The target is a helix-turn-helix domain-containing protein from Flavobacteriales, annotated as similar to InsJ of the insertion element IS150. The site is broad and largely helical, with short strands and many lysines and arginines among its hydrophobic patches.

Target sequence: MEHKRPDYKRIYNDIIAEKYPHKSADCQGILEKKELSVLDIIKLNTLIFDNKDKETKVFNNRHRSYNKSGILEILDYQKKNKLNNTEVASHFNLSRSTITKWKKLFLQTRV

Starting design, an 81-residue minibinder: SLSDDELYELARASTELLARLGLPDYRPTSIVRIPADPEDAGLPDYEQEPVPAVFFRRRDGSEVIIEQDRRGEFIIIFLNQ

Structure prediction before any mutation:
Amino acid sequence: MEHKRPDYKRIYNDIIAEKYPHKSADCQGILEKKELSVLDIIKLNTLIFDNKDKETKVFNNRHRSYNKSGILEILDYQKKNKLNNTEVASHFNLSRSTITKWKKLFLQTRV
Amino acid sequence: SLSDDELYELARASTELLARLGLPDYRPTSIVRIPADPEDAGLPDYEQEPVPAVFFRRRDGSEVIIEQDRRGEFIIIFLNQ
């Protein structure tokens, strides 16, 4: 699996410009550096997403959360009920590709 | 096919999602294309496209993975729980 490095300057400049323009001055000194360290990135997150500004935003992105044990329970359910990936995905309202990915992450698949 | 701009957009949206959920100490560390499973070779072409995911990490080494399914819903995986 090939990993790409995030373009941090593009990511944070675009977040600021689109939704947090009032934070631009606070972040400018960090974003102007030639290279951003891990600590710089942590500082940017803190500066941009600090709730002290009392900005209220409606958050409506649909999401679901899982941990490792919950994923393993779903994969065990698939095995016990002899379901294929499409069937278990449909049962739990997930995509088939999510099931495939979880198997690659948490179980070894047969070759 | 999954373009670099689509990967970028997922990374950007996922960064904001975690922060808005009260987890701003997670930062994106890598963006990946997860290849289709060879067992899916008989399925339609759209089921054989790579699936994007973004890995996040915080200072204590905890890791989170975020993907977006074909319906636009975010799936958040807490790896250290």

All structures and outcomes here were computed, so they are predictions and not measurements. Each variant made one swap in the parent, the best design up to that point, and was compared with it.

## Variant 1: Phe78Trp

Phe78, in the binder's fourth strand, rested against the target's Ser65 and paired its backbone with Tyr66. With tryptophan there, predicted binding was stronger, and this variant became the parent.

Trp78 kept both contacts and added a hydrogen bond to Ser65. Unlike phenylalanine, tryptophan has a ring NH to donate, which may suit a neighbour with a hydroxyl group. Contacts around binder Tyr8 also shifted, so the benefit may not have been purely local.

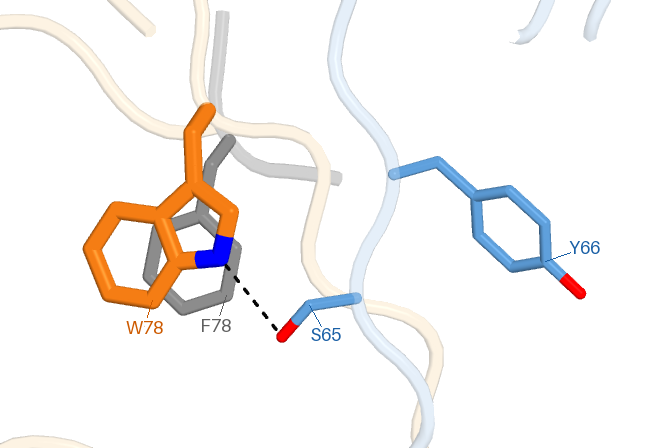
Phe78Trp beside the target's Ser65 and Tyr66, with the old side chain in gray, the new one in orange and target residues in blue. Here and below, any dashes link polar atoms that lie close in one sampled model; the text follows the consensus of the predictions, so the two can differ.

## Variant 2: Ala36Pro

Ala36, in a binder loop, only grazed the target's Thr100 and Lys104. Proline was predicted to impair binding and was not kept.

Pro36 still brushed Lys104, and so small a change in contacts explains little. A second proline directly after binder Pro35 may have restricted the loop's shape.

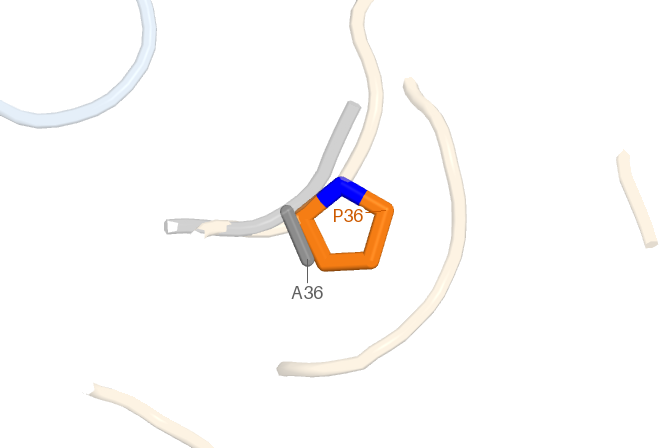
Ala36Pro, with no target residue near enough to draw.

## Variant 3: Val51Thr

Val51, in the binder's second strand, lay against the target's Lys101. Threonine left the modelled interaction about the same, and the parent stayed.

Thr51 made the same contact. The two side chains have nearly the same branched shape, which seemed to matter more here than polarity.

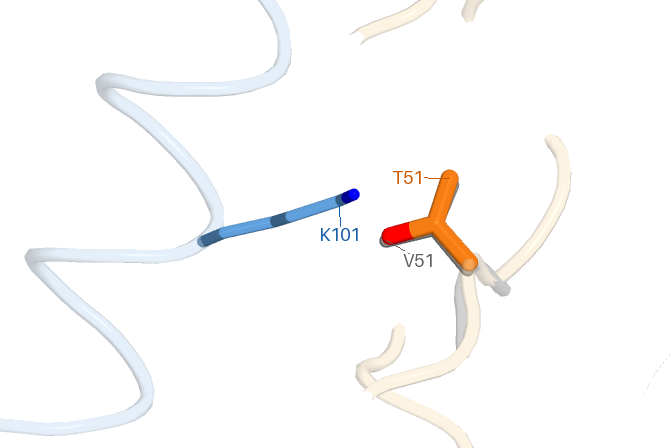
Val51Thr next to the target's Lys101.

## Variant 4: Asp69Pro

Asp69, in the binder's third strand, formed a salt bridge with the target's Arg64. The predicted effect of proline was neutral, so the aspartate remained.

Pro69 lost the bridge and came only within light reach of the target's Ser95 and Thr98. Binder Gly72 gained a backbone hydrogen bond to target Arg62, while binder Glu73 lost packing. Either these changes balanced or the bridge was worth little.

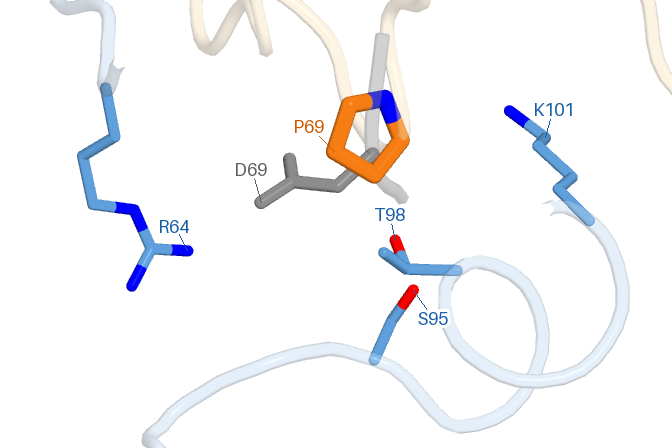
Asp69Pro with the target's Arg64, Ser95, Thr98 and Lys101.

## Variant 5: Asp4Tyr

Asp4, near the start of the binder's helix, made a salt bridge with the target's Lys4. Predicted binding hardly moved with tyrosine, and the swap was set aside.

Tyr4 packed against that lysine instead, and binder Arg33 no longer sat close to its like charge. Packing and reduced repulsion may have made up for the lost bridge.

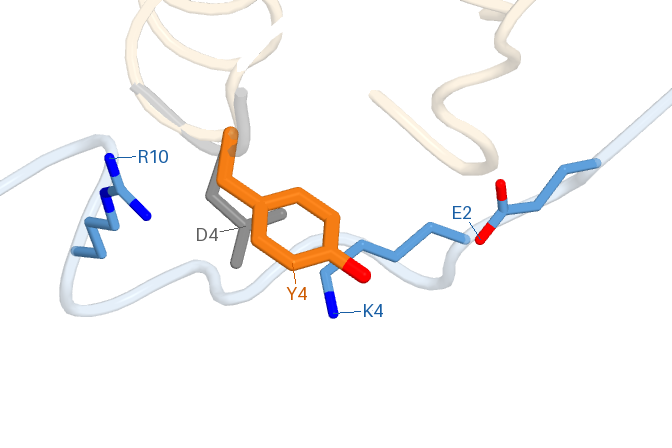
Asp4Tyr with the target's Glu2, Lys4 and Arg10.

## Variant 6: Ile34Thr

Ile34, at the end of the binder's first strand, nestled among the target's Met1, Lys101, Lys104 and Leu105. The modelled interaction got weaker with threonine, so isoleucine stayed.

Thr34 hydrogen-bonded to Lys101 and packed on it, but lost the other neighbours. Methionine, leucine and the carbon stems of lysines make a greasy surface, which a smaller, polar side chain probably covered poorly.

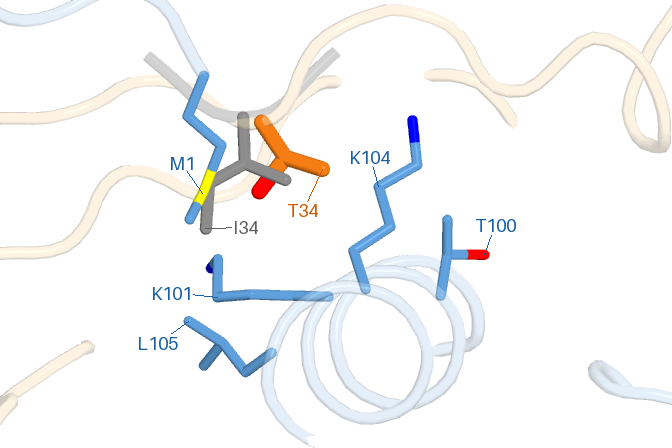
Ile34Thr among the target's Met1, Thr100, Lys101, Lys104 and Leu105.

## Variant 7: Pro28Val

Pro28, in the binder's first strand, packed on the target's Tyr8 and made a backbone hydrogen bond to it. Valine was predicted to improve binding, and the design carrying Phe78Trp/Pro28Val became the parent.

Val28 kept the hydrogen bond and packed against the target's Pro6 and Ile11 instead. Valine branches at the beta carbon and favors strands, whereas proline fits them poorly and lacks a backbone NH. A better-formed strand could therefore have helped along with the new packing.

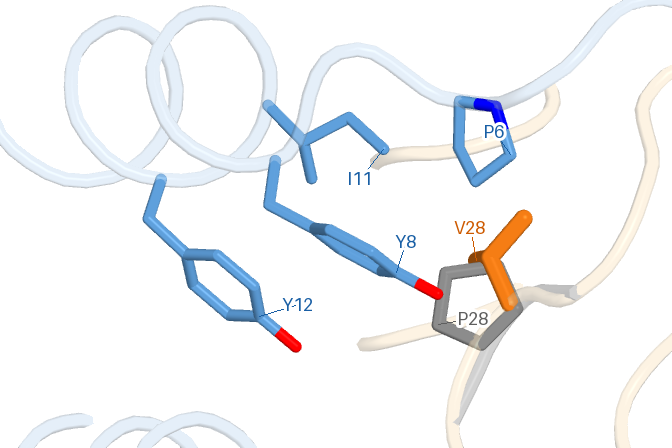
Pro28Val with the target's Pro6, Tyr8, Ile11 and Tyr12.

## Variant 8: Ala11Gly

Ala11, in the binder's helix, made only glancing contact with the target's Ile11. Predicted binding was much weaker with glycine, which was dropped.

Gly11 sat loosely near the target's Pro6 and Ile11, but the helix's other contacts changed. Binder Asp5 lost its salt bridge to target Arg10, binder Tyr8 let go of target Asp7, and binder Leu7 settled against target residues 4 to 6. Glycine destabilizes helices, so alanine was probably supporting the shape that placed its neighbours.

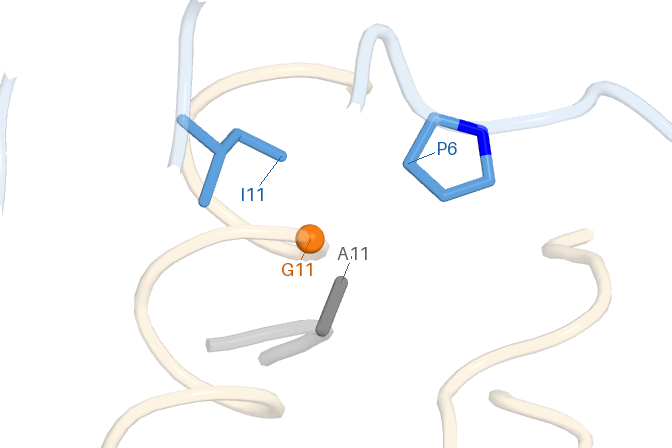
Ala11Gly near the target's Pro6 and Ile11.

## Variant 9: Arg20Thr

Arg20, late in the binder's helix, hydrogen-bonded to the target's Tyr20 and lay against Phe59. Threonine had a negative predicted effect and was not carried forward.

Thr20 made no lasting contact with the target. It was probably too short to replace arginine, which can reach a distant hydroxyl while leaning on an aromatic ring.

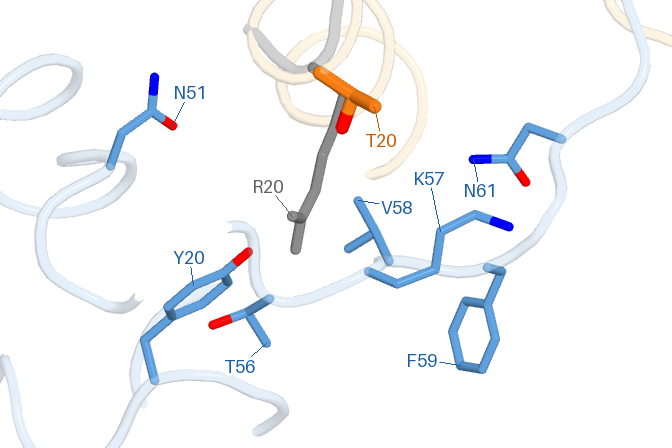
Arg20Thr with the target's Tyr20, Asn51, Thr56, Lys57, Val58, Phe59 and Asn61.

## Variant 10: Glu73Leu

Glu73, in the binder's fourth strand, packed against the target's Arg64. Leucine was predicted to impair binding, leaving the parent in place.

Leu73 actually touched more of the target, spanning Arg62, His63 and Arg64. This stretch is positively charged, so an acid may suit it better than a hydrophobic group, even though Glu73 had no salt bridge in the parent.

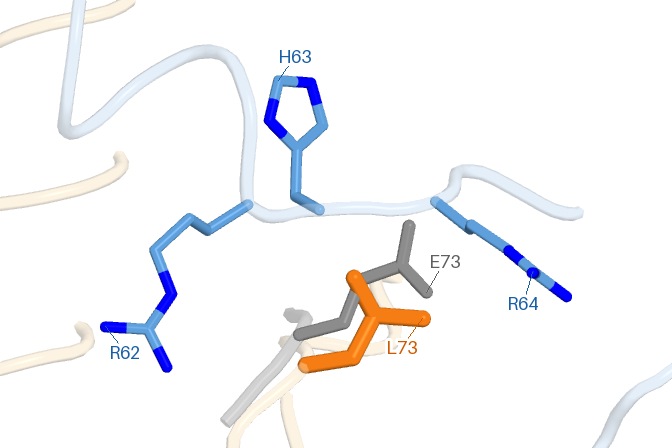
Glu73Leu alongside the target's Arg62, His63 and Arg64.

## Variant 11: Val28Ile

Val28, in the binder's first strand, touched the target's Pro6 and Ile11, with its backbone bonded to Tyr8. Isoleucine made no real difference to predicted binding, and valine was retained.

Ile28 kept the Pro6 contact and the hydrogen bond but no longer packed on Ile11. This suggests that valine's advantage over proline owed more to being a branched, strand-friendly residue than to reaching Ile11.

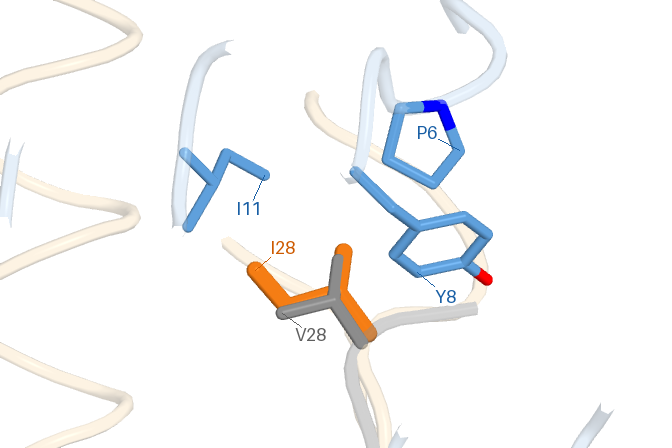
Val28Ile with the target's Pro6, Tyr8 and Ile11.

## Variant 12: Glu16Leu

Glu16, in the binder's helix, formed a salt bridge with the target's Lys19, hydrogen-bonded to Tyr20, and packed against Tyr20, Phe49 and Phe59. With leucine, the modelled interaction got far weaker, and the swap was discarded.

Leu16 packed on the target's Ile15, Lys19 and Phe49 but could make neither polar bond. Binder Arg20 also lost its bond to Tyr20 and ended up near the like-charged Lys19. The glutamate appeared to organize a polar network that hydrophobic packing could not replace.

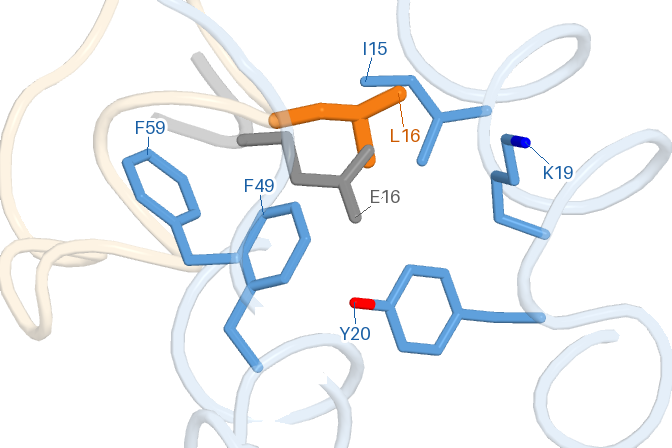
Glu16Leu among the target's Ile15, Lys19, Tyr20, Phe49 and Phe59.

## Variant 13: Phe55Met

Phe55, in the binder's second strand, packed against the target's His3 and Leu105. The predicted effect of methionine was negligible, and the parent stood.

Met55 held on to His3 but lost Leu105, while binder Asp69 picked up a salt bridge to target Arg64. The aromatic ring seemed dispensable, at least with another sizeable hydrophobic residue in its place.

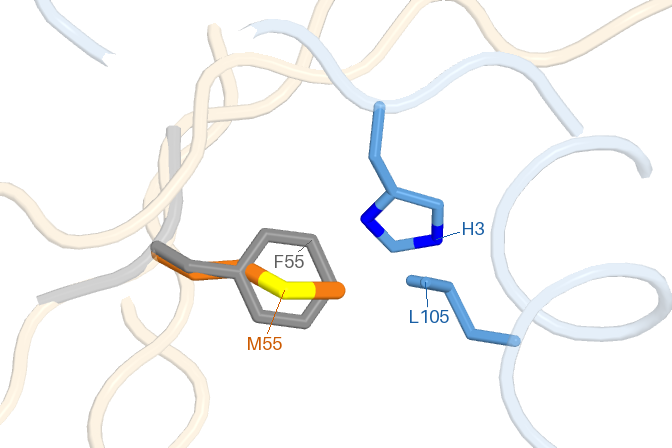
Phe55Met beside the target's His3 and Leu105.

## Variant 14: Arg12Glu

Arg12, in the binder's helix, made salt bridges with the target's Asp14 and Glu18 and lay along Ile11 and Ile15, though it was also near the like-charged Arg10. Reversing its charge had a large negative predicted effect, so arginine stayed.

Glu12 found no stable partner, and the binder shifted on the target. Binder Asp4 and Asp5 lost their salt bridges to target Lys4 and Arg10. Repulsion from Asp14 and Glu18 is the likely cause: the target is basic overall, but this patch is acidic.

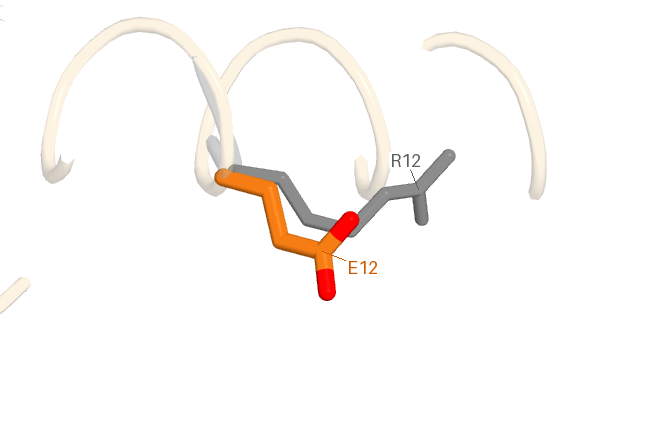
Arg12Glu, with the old binder laid onto the new pose and no target residue near enough to draw.

## Variant 15: Asp37Leu

Asp37, in a binder loop, rested on the target's Thr100. With leucine, predicted binding was essentially unchanged, and the swap was not adopted.

Leu37 extended its packing to the target's Lys103 and Lys104. That gain may have been offset by removing a negative charge near these lysines, or the position may simply matter little.

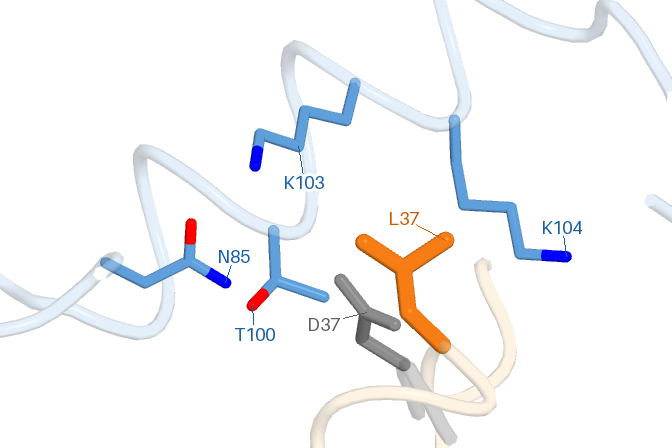
Asp37Leu with the target's Asn85, Thr100, Lys103 and Lys104.

## Variant 16: Leu43Ile

Leu43, further along the same binder loop, packed against the target's Arg96. The modelled interaction held steady with isoleucine, so leucine remained.

Ile43 touched the same arginine, and binder Asp37 and Asp40 gained hydrogen bonds to target Asn85 without evident benefit. Either isomer seemed able to cover the arginine's side chain.

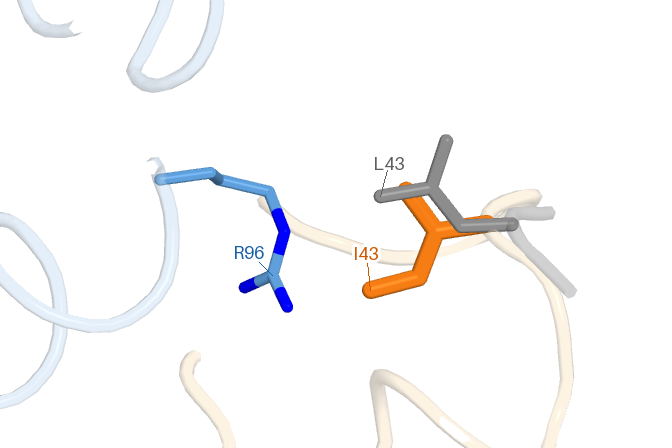
Leu43Ile against the target's Arg96.

## The best design

The best design carried Phe78Trp/Pro28Val. Its predicted binding was much stronger than that of the starting design, and its interface was modelled with confidence.

Final sequence: SLSDDELYELARASTELLARLGLPDYRVTSIVRIPADPEDAGLPDYEQEPVPAVFFRRRDGSEVIIEQDRRGEFIIIWLNQ

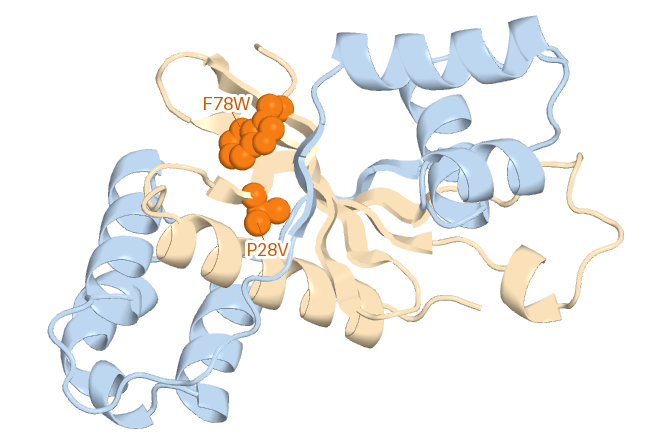
The final complex, with the target in pale blue, the binder in pale orange and the side chains that differ from the start as orange spheres.

## What this target wants

The predictions favored a well-formed binder helix with charges matched to their immediate surroundings. That meant arginine at 12 facing the target's Asp14 and Glu18, glutamate at 16 for its Lys19 and Tyr20, and a long, hydrogen-bonding arginine at 20 for its Tyr20 and Phe59. Alanine at 11 mattered despite making little contact.

The binder's first and fourth strands paired backbone to backbone with the target's N-terminal segment and its Arg64 to Tyr66 stretch. Along them, the predictions favored valine or isoleucine at 28, hydrophobic isoleucine at 34, acidic glutamate at 73, and tryptophan at 78 beside the target's Ser65. Binder positions 4, 37, 43, 51, 55 and 69 each tolerated the one alternative tried.

The predictions argued most strongly against glycine at 11, charge reversal at 12 and leucine at 16. They also disfavored threonine at 20 or 34, proline at 28 or 36, and leucine at 73. Touching more of the target was not enough to strengthen predicted binding, and the favored side chains tended to suit both the binder's backbone and the chemistry directly opposite.